# Reading a Helical Interface on a Cytochrome b Processing Protein

The target is cytochrome b pre-mRNA-processing protein 3 from unclassified Hyphomicrobiales, bacterial kin of a protein that yeast mitochondria need to make cytochrome b. The binder is a small helical protein of 66 residues. Every structure and every outcome described here is computed; nothing has been measured, so whether any of these designs binds is unknown.

Target sequence: MWPFVRRNRLAPVERLHDSIAALARDRDLFTKFGVADTFEGRFELLALHLALVLRRLADLPAPAADMAQDLTDLAFRRLDQGLREIGIGDMGVPKRMKGLAKHFYGRAAAYHAALASGDAGKLVEALRRNVFGGGAGDAEGLATRVAAVERRLSGLDLENLLTGLDLKNLLTPGLSGPEAGGTAAGGPR

Starting binder sequence: GIEEARKKIEELKERAREKGDEEILELLEWFEEQLESVKDSPKSENDYFLFLFRLGSRQAERELNR

Structure prediction before any mutation:
């Protein structure tokens, strides 16, 4: 279903968005790393994971930039819908969305700069500031997860991203990964 | 490039003012501030910022065309 059929052009983008959103709501983010389960915390996690995918799309040939546009537009429509569903008045939503847009583009730029620098400390600092509000939480653990996701994304082409790849598989728990039905070499430890 | 982005920002800001769209105007002013900050940065940061600006400016333009 890769070819662009005009009536189906958005379906691959919707699947990619849903996969990103699912990755950004992985339970470990809240329970293991300590991200607050609030609208703000959920926004920061969505922005983080969307920014990682946009970084990959930025390096891919056409039509990746158009897909990145459709993806970002969809994400913002879903945030707008979410604000209206939780009772933000119609007159308040445009102002709130403007703030979210500024925050998103600022986050995406900051995470790119940190990742491009190769300095893990810069990534930890950006995550602690943006995701944890400068407070408690495991920003170092989150940085490790972010680096792993970024590395796995770097091996994907546009077809991989848009054919329904479940992005949660990028986190396949190799470290906690009990081999299905068995323990590697050592048996019960 | 940077100069093309600057021209696009000024175009879109004028259109936002004409429509009285304060939300779009503030977003564009933020991009303008970041553009001036990034122009002396390494090429990879400039290129990625321009990619992000493409996303945001096209969103803004679509809103202004409604």
């Amino acid at each position: 279903m890769w070819p662009f059929v005009r009536r189906n052009r958005l379906a691959p983008v919707e699947r990619l968005h849903d996969s990103i959103a699912a990755l950004a709501r992985d339970r470990d983010l809240f329970t293991k790393f300590g991200v607050a389960d609030t609208f703000e915390g959920r926004f920061e996690l969505l922005a983080l994971h969307l920014a990682l995918v946009l970084r990959r799309l930025a390096d891919l040939p056409a039509p990746a930039a158009d897909m990145a546009q459709d993806l970002t537009d969809l994400a913002f429509r879903r945030l707008d819908q979410g604000l209206r569903e939780i009772g933000i008045g119609d007159m308040g939503v445009p102002k709130r969305m403007k703030g979210l847009a500024k925050h998103f583009y600022g986050r995406a730029a900051a995470y790119h700069a940190a990742l491009a620098s190769g300095d893990a400390g810069k990534l930890v600092e950006a995550l602690r500031r943006n995701v944890f509000g400068g407070g408690a939480g495991d920003a170092e653990g989150l940085a490790t997860r972010v680096a792993a996701v970024e590395r796995r994304l770097s091996g994907l082409d546009l077809e991989n991203l848009l054919t329904g790849l479940d992005l949660k598989n990028l986190l396949t728990p190799g470290l906690s990964g009990p081999e299905a039905g068995g323990t590697a070499a050592g048996g019960p430890r | 490039g940077i100069e093309e982005a600057r021209k696009k920002i000024e175009e879109l800001k004028e259109r936002a003012r004409e429509k009285g769209d304060e939300e779009i105007l503030e977003l564009l002013e933020w991009f303008e501030e970041q553009l001036e900050s990034v122009k002396d940065s390494p090429k990879s940061e400039n290129d990625y910022f321009l990619f992000l600006f493409r996303l945001g400016s096209r969103q803004a333009e679509r809103e202004l065309n409604r």

## The site

The target offers a surface built from helices. One stretch, from Ala51 to Asp73, is mostly small and greasy, with Leu54, Leu57, Ala58, Ala65 and Ala68, but it also carries the acids Asp66 and Asp73. A second stretch, from Lys95 to Ala116, begins with the basic residues Lys95, Lys98 and Lys102 and continues through Tyr105, Ala108 and Ala109 to His112. In the starting model, the binder's helix 2 lies along the lysines and Tyr105, while its helix 3 covers the greasy stretch and reaches both acids.

## Helix 3 against the alanine-rich face

The first round makes two changes to the binder: glutamate in place of Leu27 on helix 2, and glutamine in place of Tyr48 on helix 3. When introduced into this binder together, they are predicted to impair binding to the target severely, and the parent sequence stays as it was. Leu27 makes only slight contact with the target's Ala101, Lys102 and Tyr105, whereas Tyr48 packs against Arg55, Ala58 and His112. The variant gives no reliable arrangement from which to read new contacts. Losing greasy surface at both positions may be the cause, but the two changes cannot be separated.

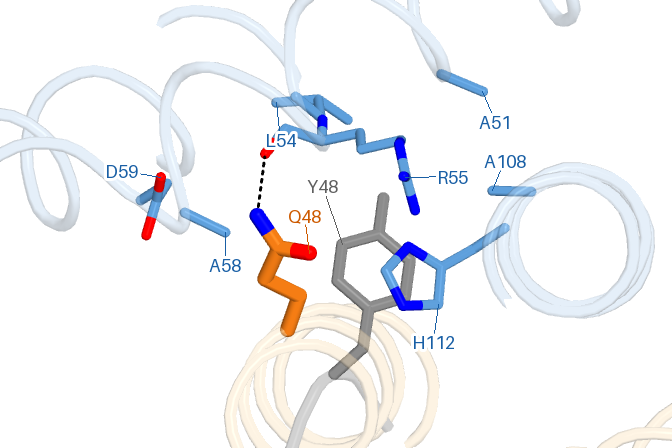
Glutamine in place of the binder's Tyr48, with the old side chain gray, the new one orange, and the target's Ala51, Leu54, Arg55, Ala58, Asp59, Ala108 and His112 blue. Each close-up shows one of several predicted models, with close polar atoms joined by dashes; the discussion ignores those that don't recur across predictions.

The second round places isoleucine at Leu55, in the middle of helix 3. For the isoleucine variant, binding to the target probably improves, and the change is carried forward. Leu55 packs on the target's Leu54, Ala68, Gln69 and Tyr105. Isoleucine keeps all of these except Leu54, and adds Thr72; the backbone hydrogen bond to Gln69 remains. The two side chains are equally greasy and alike in size, so the gain probably comes from a difference in shape.

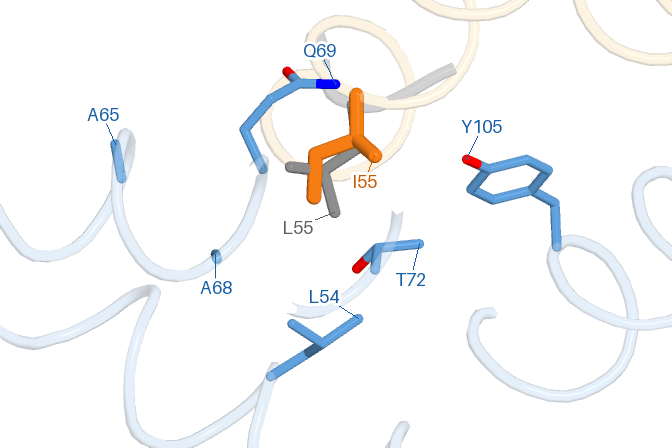
Isoleucine in place of the binder's Leu55, beside the target's Leu54, Ala65, Ala68, Gln69, Thr72 and Tyr105.

Round three puts tyrosine in place of Glu45 and arginine in place of Glu63, both on helix 3. Binding is predicted to hold steady against the parent sequence, which is kept. Glu45 only grazes the target's His112 and Ala113, while tyrosine packs on His112. Glu63 lies near Lys98, and arginine there finds no lasting partner, plausibly because it shares the lysine's positive charge. Elsewhere, the binder's Asp21 loses its salt bridge with Lys98, while Glu23 gains a hydrogen bond to the backbone of Gly99. These gains and losses may simply offset each other.

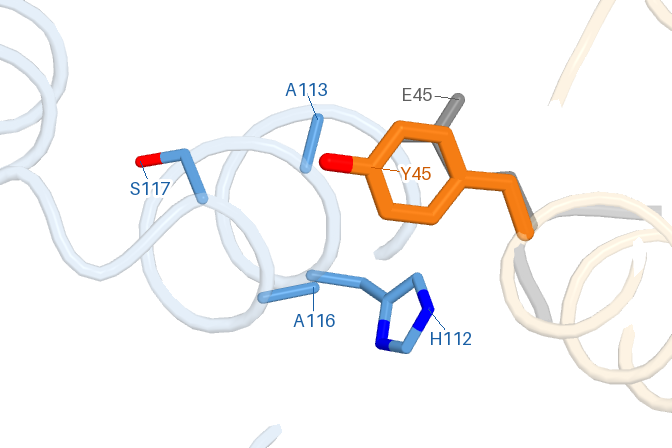
Tyrosine in place of the binder's Glu45, near the target's His112, Ala113, Ala116 and Ser117.

## Tyr105 and the two acids

Round four changes helix 2 twice, with glutamate in place of Ile24 and isoleucine in place of Phe31. When introduced into this binder, the pair is predicted to impair binding to the target, and neither change is kept. Glutamate at 24 still packs on Lys98, as isoleucine did. Phe31 packs on Tyr105, but isoleucine in its place touches nothing steadily, and the binder's Ile55 and Gly56 lose their own contacts with Tyr105. The smaller, non-aromatic side chain at 31 may be what weakens this region, although the round does not isolate it.

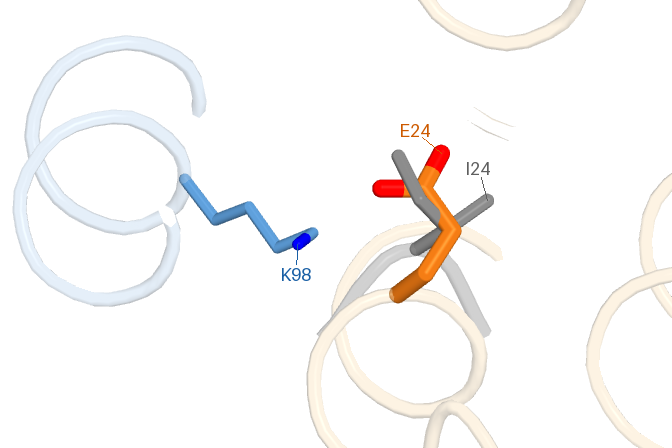
Glutamate in place of the binder's Ile24, facing the target's Lys98.

Round five removes two positive charges from helix 3, with glutamine in place of Arg54 and isoleucine in place of Arg62. For this double variant, binding to the target probably deteriorates, so the parent sequence stands. Arg54 forms a salt bridge with Asp66, hydrogen-bonds to the backbone of Ala65 and packs on that residue; glutamine manages only a slight touch on Gln69. Arg62 forms a salt bridge with Asp73, and isoleucine leaves that acid unanswered. Lost charge pairing is the likely reason, with the share of each position unknown.

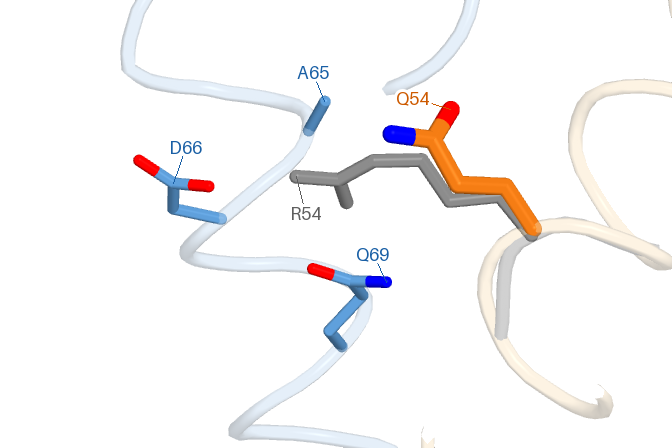
Glutamine in place of the binder's Arg54, near the target's Ala65, Asp66 and Gln69.

Round six returns to position 55 alone, with glutamate in place of Ile55. Binding is predicted to fall far below that of the parent sequence, which is retained. Glutamate still packs on Gln69 and Tyr105, but the contacts with Ala68 and Thr72 disappear, as does the backbone hydrogen bond to Gln69. The new negative charge also sits close to the target's Asp73. A charged group in a greasy spot, near another of the same sign, is a reasonable explanation, and here no second change clouds it.

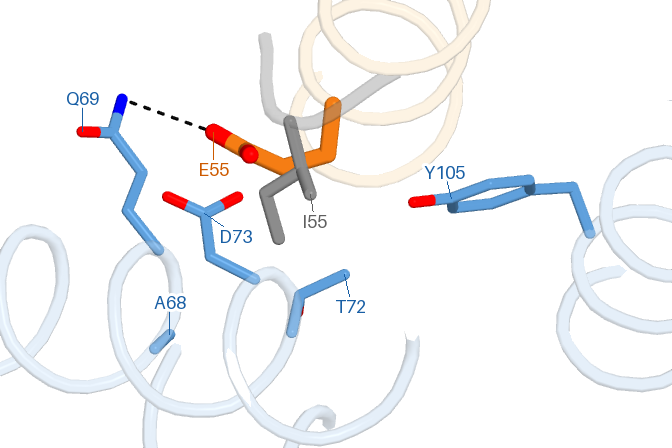
Glutamate in place of the binder's Ile55, among the target's Ala68, Gln69, Thr72, Asp73 and Tyr105.

## The lysine edge and His112

Round seven combines tyrosine in place of Glu23 on helix 2 with valine in place of Tyr48 on helix 3. When introduced into this binder, the two changes are predicted to impair binding to the target, and both are dropped. Tyrosine at 23 keeps its packing on Lys98 but leaves Lys95. Valine at 48 keeps His112 but loses Arg55 and Ala58. Valine is greasy yet much smaller than tyrosine, so lost reach at 48 may matter, though position 23 could share the blame.

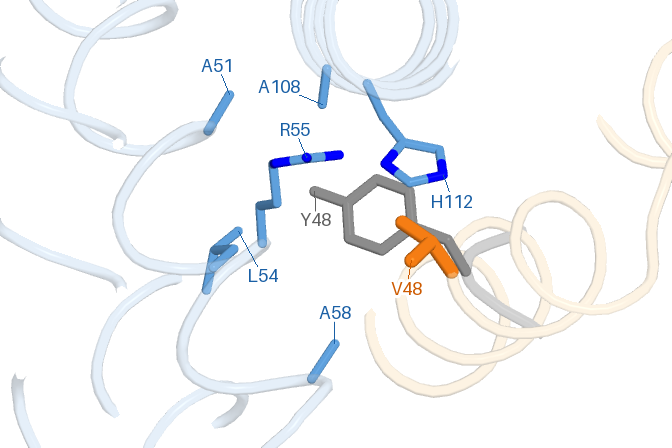
Valine in place of the binder's Tyr48, with the target's Ala51, Leu54, Arg55, Ala58, Ala108 and His112.

Round eight makes one small change in the loop before helix 2: glutamate in place of Asp21. For the glutamate variant, binding to the target probably persists unchanged, and the parent sequence carries on. Asp21 forms a salt bridge with Lys98, which the longer glutamate does not. The binder's Glu63 forms one with the same lysine instead, which may make up for the loss.

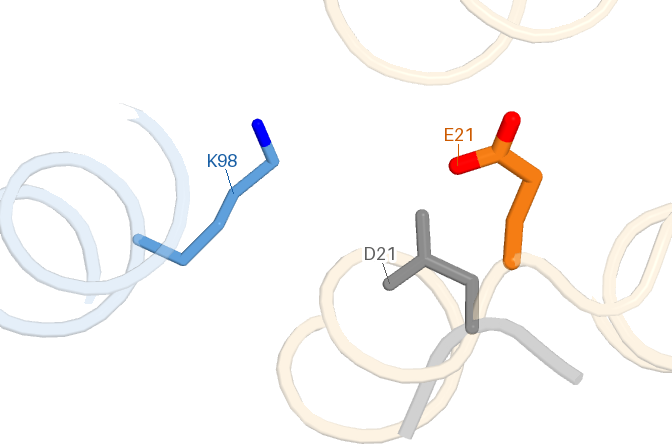
Glutamate in place of the binder's Asp21, near the target's Lys98.

Round nine changes neighbors at the start of helix 3, with asparagine in place of Ser44 and leucine in place of Glu45. Binding is expected to stay level with the parent sequence, which remains in use. Ser44 barely meets His112; with asparagine, the binder's backbone at 44 hydrogen-bonds to that histidine. Leucine at 45 packs on Ala113, where glutamate made only slight contact. These modest additions at the rim apparently count for little.

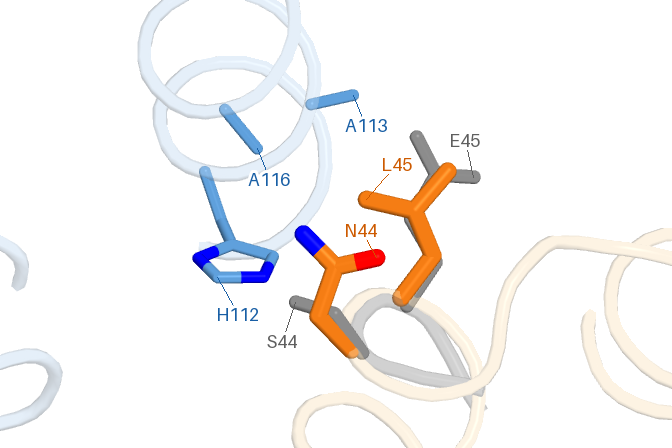
Leucine in place of the binder's Glu45 and asparagine in place of Ser44, near the target's His112, Ala113 and Ala116.

Round ten puts aspartate in place of Glu23 and glutamate in place of Arg62. When introduced into this binder, the pair is predicted to have no real effect on binding to the target, and the parent sequence is unchanged. Aspartate at 23 still packs on Lys95 and Lys98, and adds a salt bridge with Lys95. At 62, a salt bridge with Asp73 gives way to two like charges close together. The improved pairing at one end may compensate for the poorer pairing at the other.

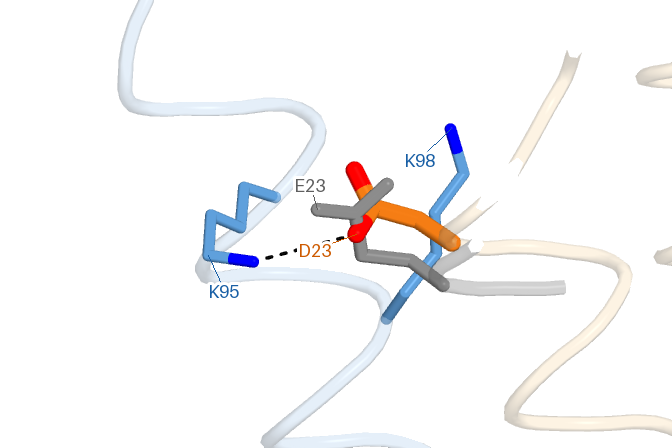
Aspartate in place of the binder's Glu23, facing the target's Lys95 and Lys98.

## Phe51, His112 and the Lys102 turn

Round eleven puts tryptophan in place of Phe51 on helix 3. For the tryptophan variant, binding to the target probably persists unchanged, so phenylalanine stays. Phe51 packs on Leu54, Leu57, Ala58, Ala65 and Ala68, and tryptophan keeps all but Ala65. Both are large, greasy and aromatic, which fits the similar outcome.

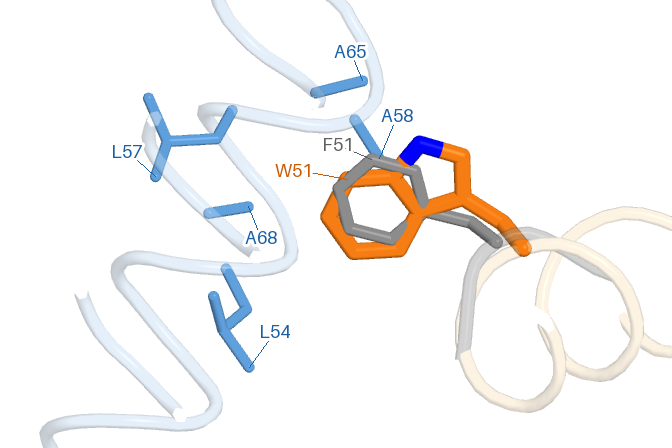
Tryptophan in place of the binder's Phe51, over the target's Leu54, Leu57, Ala58, Ala65 and Ala68.

Round twelve tries tyrosine in place of Ser44. Binding is predicted to hold steady against the parent sequence, which is kept. Despite its size, tyrosine touches His112 and Ala116 only lightly, much as serine touched His112. A large side chain that finds little surface would be expected to add little.

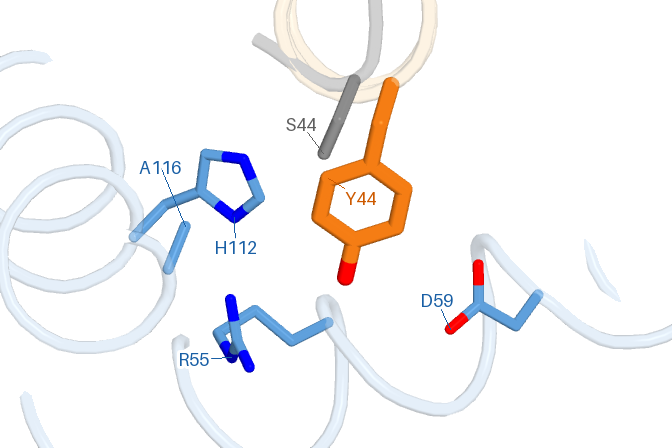
Tyrosine in place of the binder's Ser44, near the target's Arg55, Asp59, His112 and Ala116.

Round thirteen places glutamine at Trp30 on helix 2 and alanine at Gly56 on helix 3. When introduced into this binder, the two changes together are predicted to improve binding to the target, and both are carried forward. Trp30 packs on Lys102, Tyr105 and Gly106. Glutamine keeps only Lys102, but its side chain also hydrogen-bonds to that residue's backbone. At 56, a backbone hydrogen bond to Tyr105 is exchanged for packing by alanine's methyl group. The contacts do not show which change brings the gain.

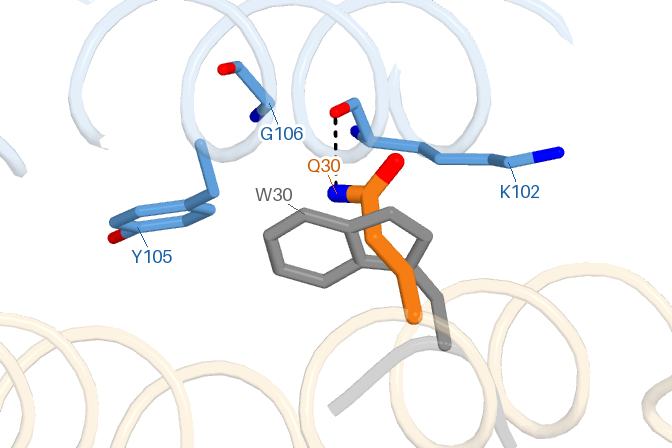
Glutamine in place of the binder's Trp30, beside the target's Lys102, Tyr105 and Gly106.

## Both helices revisited

Round fourteen puts lysine in place of Glu23 and leucine in place of Phe51. For this variant, binding to the target probably persists unchanged, and the parent sequence is retained. Lysine at 23 still packs on Lys95 and Lys98 but gives up the salt bridge with Lys95. Leucine at 51 keeps the three alanines and loses Leu54 and Leu57. The contacts do not clearly explain why this costs so little, although new hydrogen bonds from the binder's Gln34 and Tyr48 may help.

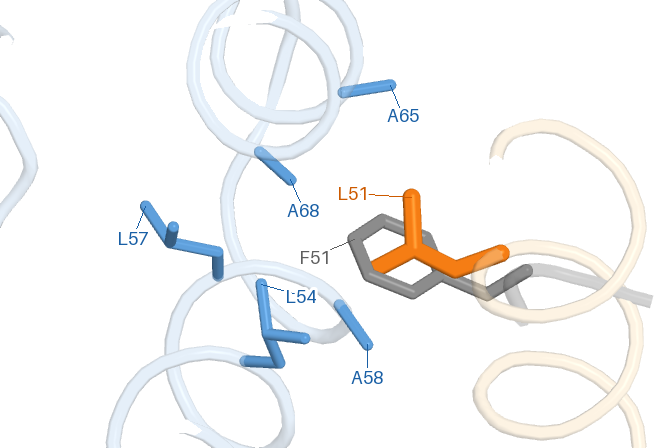
Leucine in place of the binder's Phe51, over the target's Leu54, Leu57, Ala58, Ala65 and Ala68.

Round fifteen puts arginine in place of Gln30 and tyrosine in place of Arg54. Binding is predicted to deteriorate against the parent sequence, and neither change is adopted. Arginine still packs on Lys102 but loses the hydrogen bond to its backbone and brings a like charge close. Tyrosine at 54 only brushes Gln69, giving up Ala65 and the salt bridge with Asp66. Poorer charge pairing at both positions is a plausible cause.

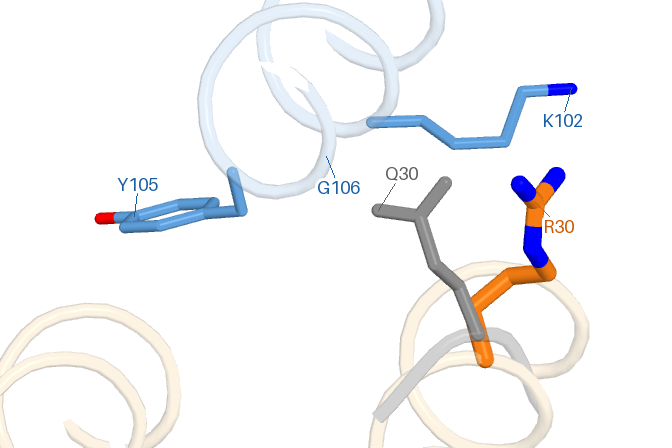
Arginine in place of the binder's Gln30, beside the target's Lys102, Tyr105 and Gly106.

Round sixteen puts phenylalanine in place of Leu52 on helix 3. When introduced into this binder, it is predicted to have no effect on binding to the target, and leucine stays. Phenylalanine keeps Tyr105 and Ala108 and adds Leu54, but the neighboring Phe51 loses its own contact with Leu54. One greasy contact seems to replace another.

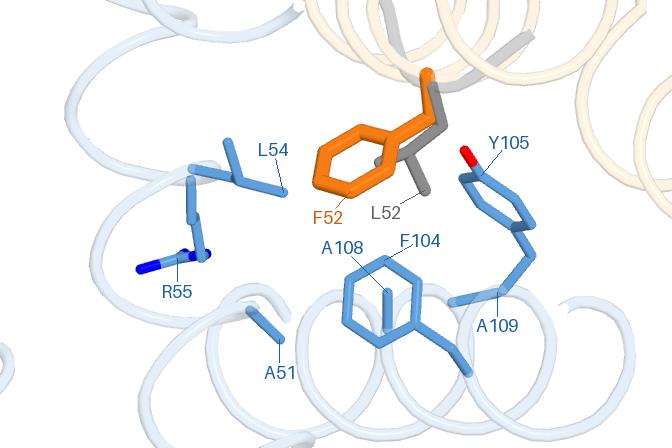
Phenylalanine in place of the binder's Leu52, near the target's Ala51, Leu54, Arg55, Phe104, Tyr105, Ala108 and Ala109.

## The best design and what the target wants

The best design is the parent sequence left after round thirteen, with Ile55, Gln30 and Ala56. It is predicted to bind far better than the starting binder, through a confidently modeled interface.

Final binder sequence: GIEEARKKIEELKERAREKGDEEILELLEQFEEQLESVKDSPKSENDYFLFLFRIASRQAERELNR

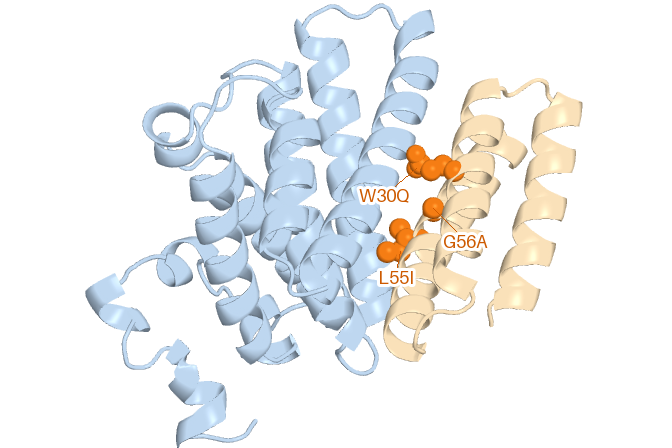
The whole final complex, with the target pale blue, the binder pale orange, and the side chains that differ from the starting binder shown as orange spheres.

The predictions favor a greasy core on helix 3. Position 55 gives the clearest lesson, because it was changed alone: isoleucine is preferred to leucine, and glutamate is strongly disfavored. Position 51 accepts large greasy side chains, and position 52 takes leucine or phenylalanine. Tyrosine looks best at 48, since glutamine and valine both accompany losses, though each came with another change. The same caution applies to Phe31, which meets Tyr105.

Around this core, charge should complement the target. Arginine at 54 suits Asp66, and both replacements tried there came with weaker predicted binding, again in company. Arg62 pairs with Asp73, but its importance is less certain, since glutamate was tolerated there alongside a change at 23. Acids at 21, 23 and 26 suit the lysines, yet positions 21 and 23 tolerate some loss of that pairing. At 30, glutamine appears to serve better than tryptophan or arginine, although no round isolates it.

Positions 44 and 45, at the rim, offer little to gain. What the predictions advise against most is an acid in the greasy center near Asp73, followed by the loss of Tyr48's bulk or of Arg54's charge.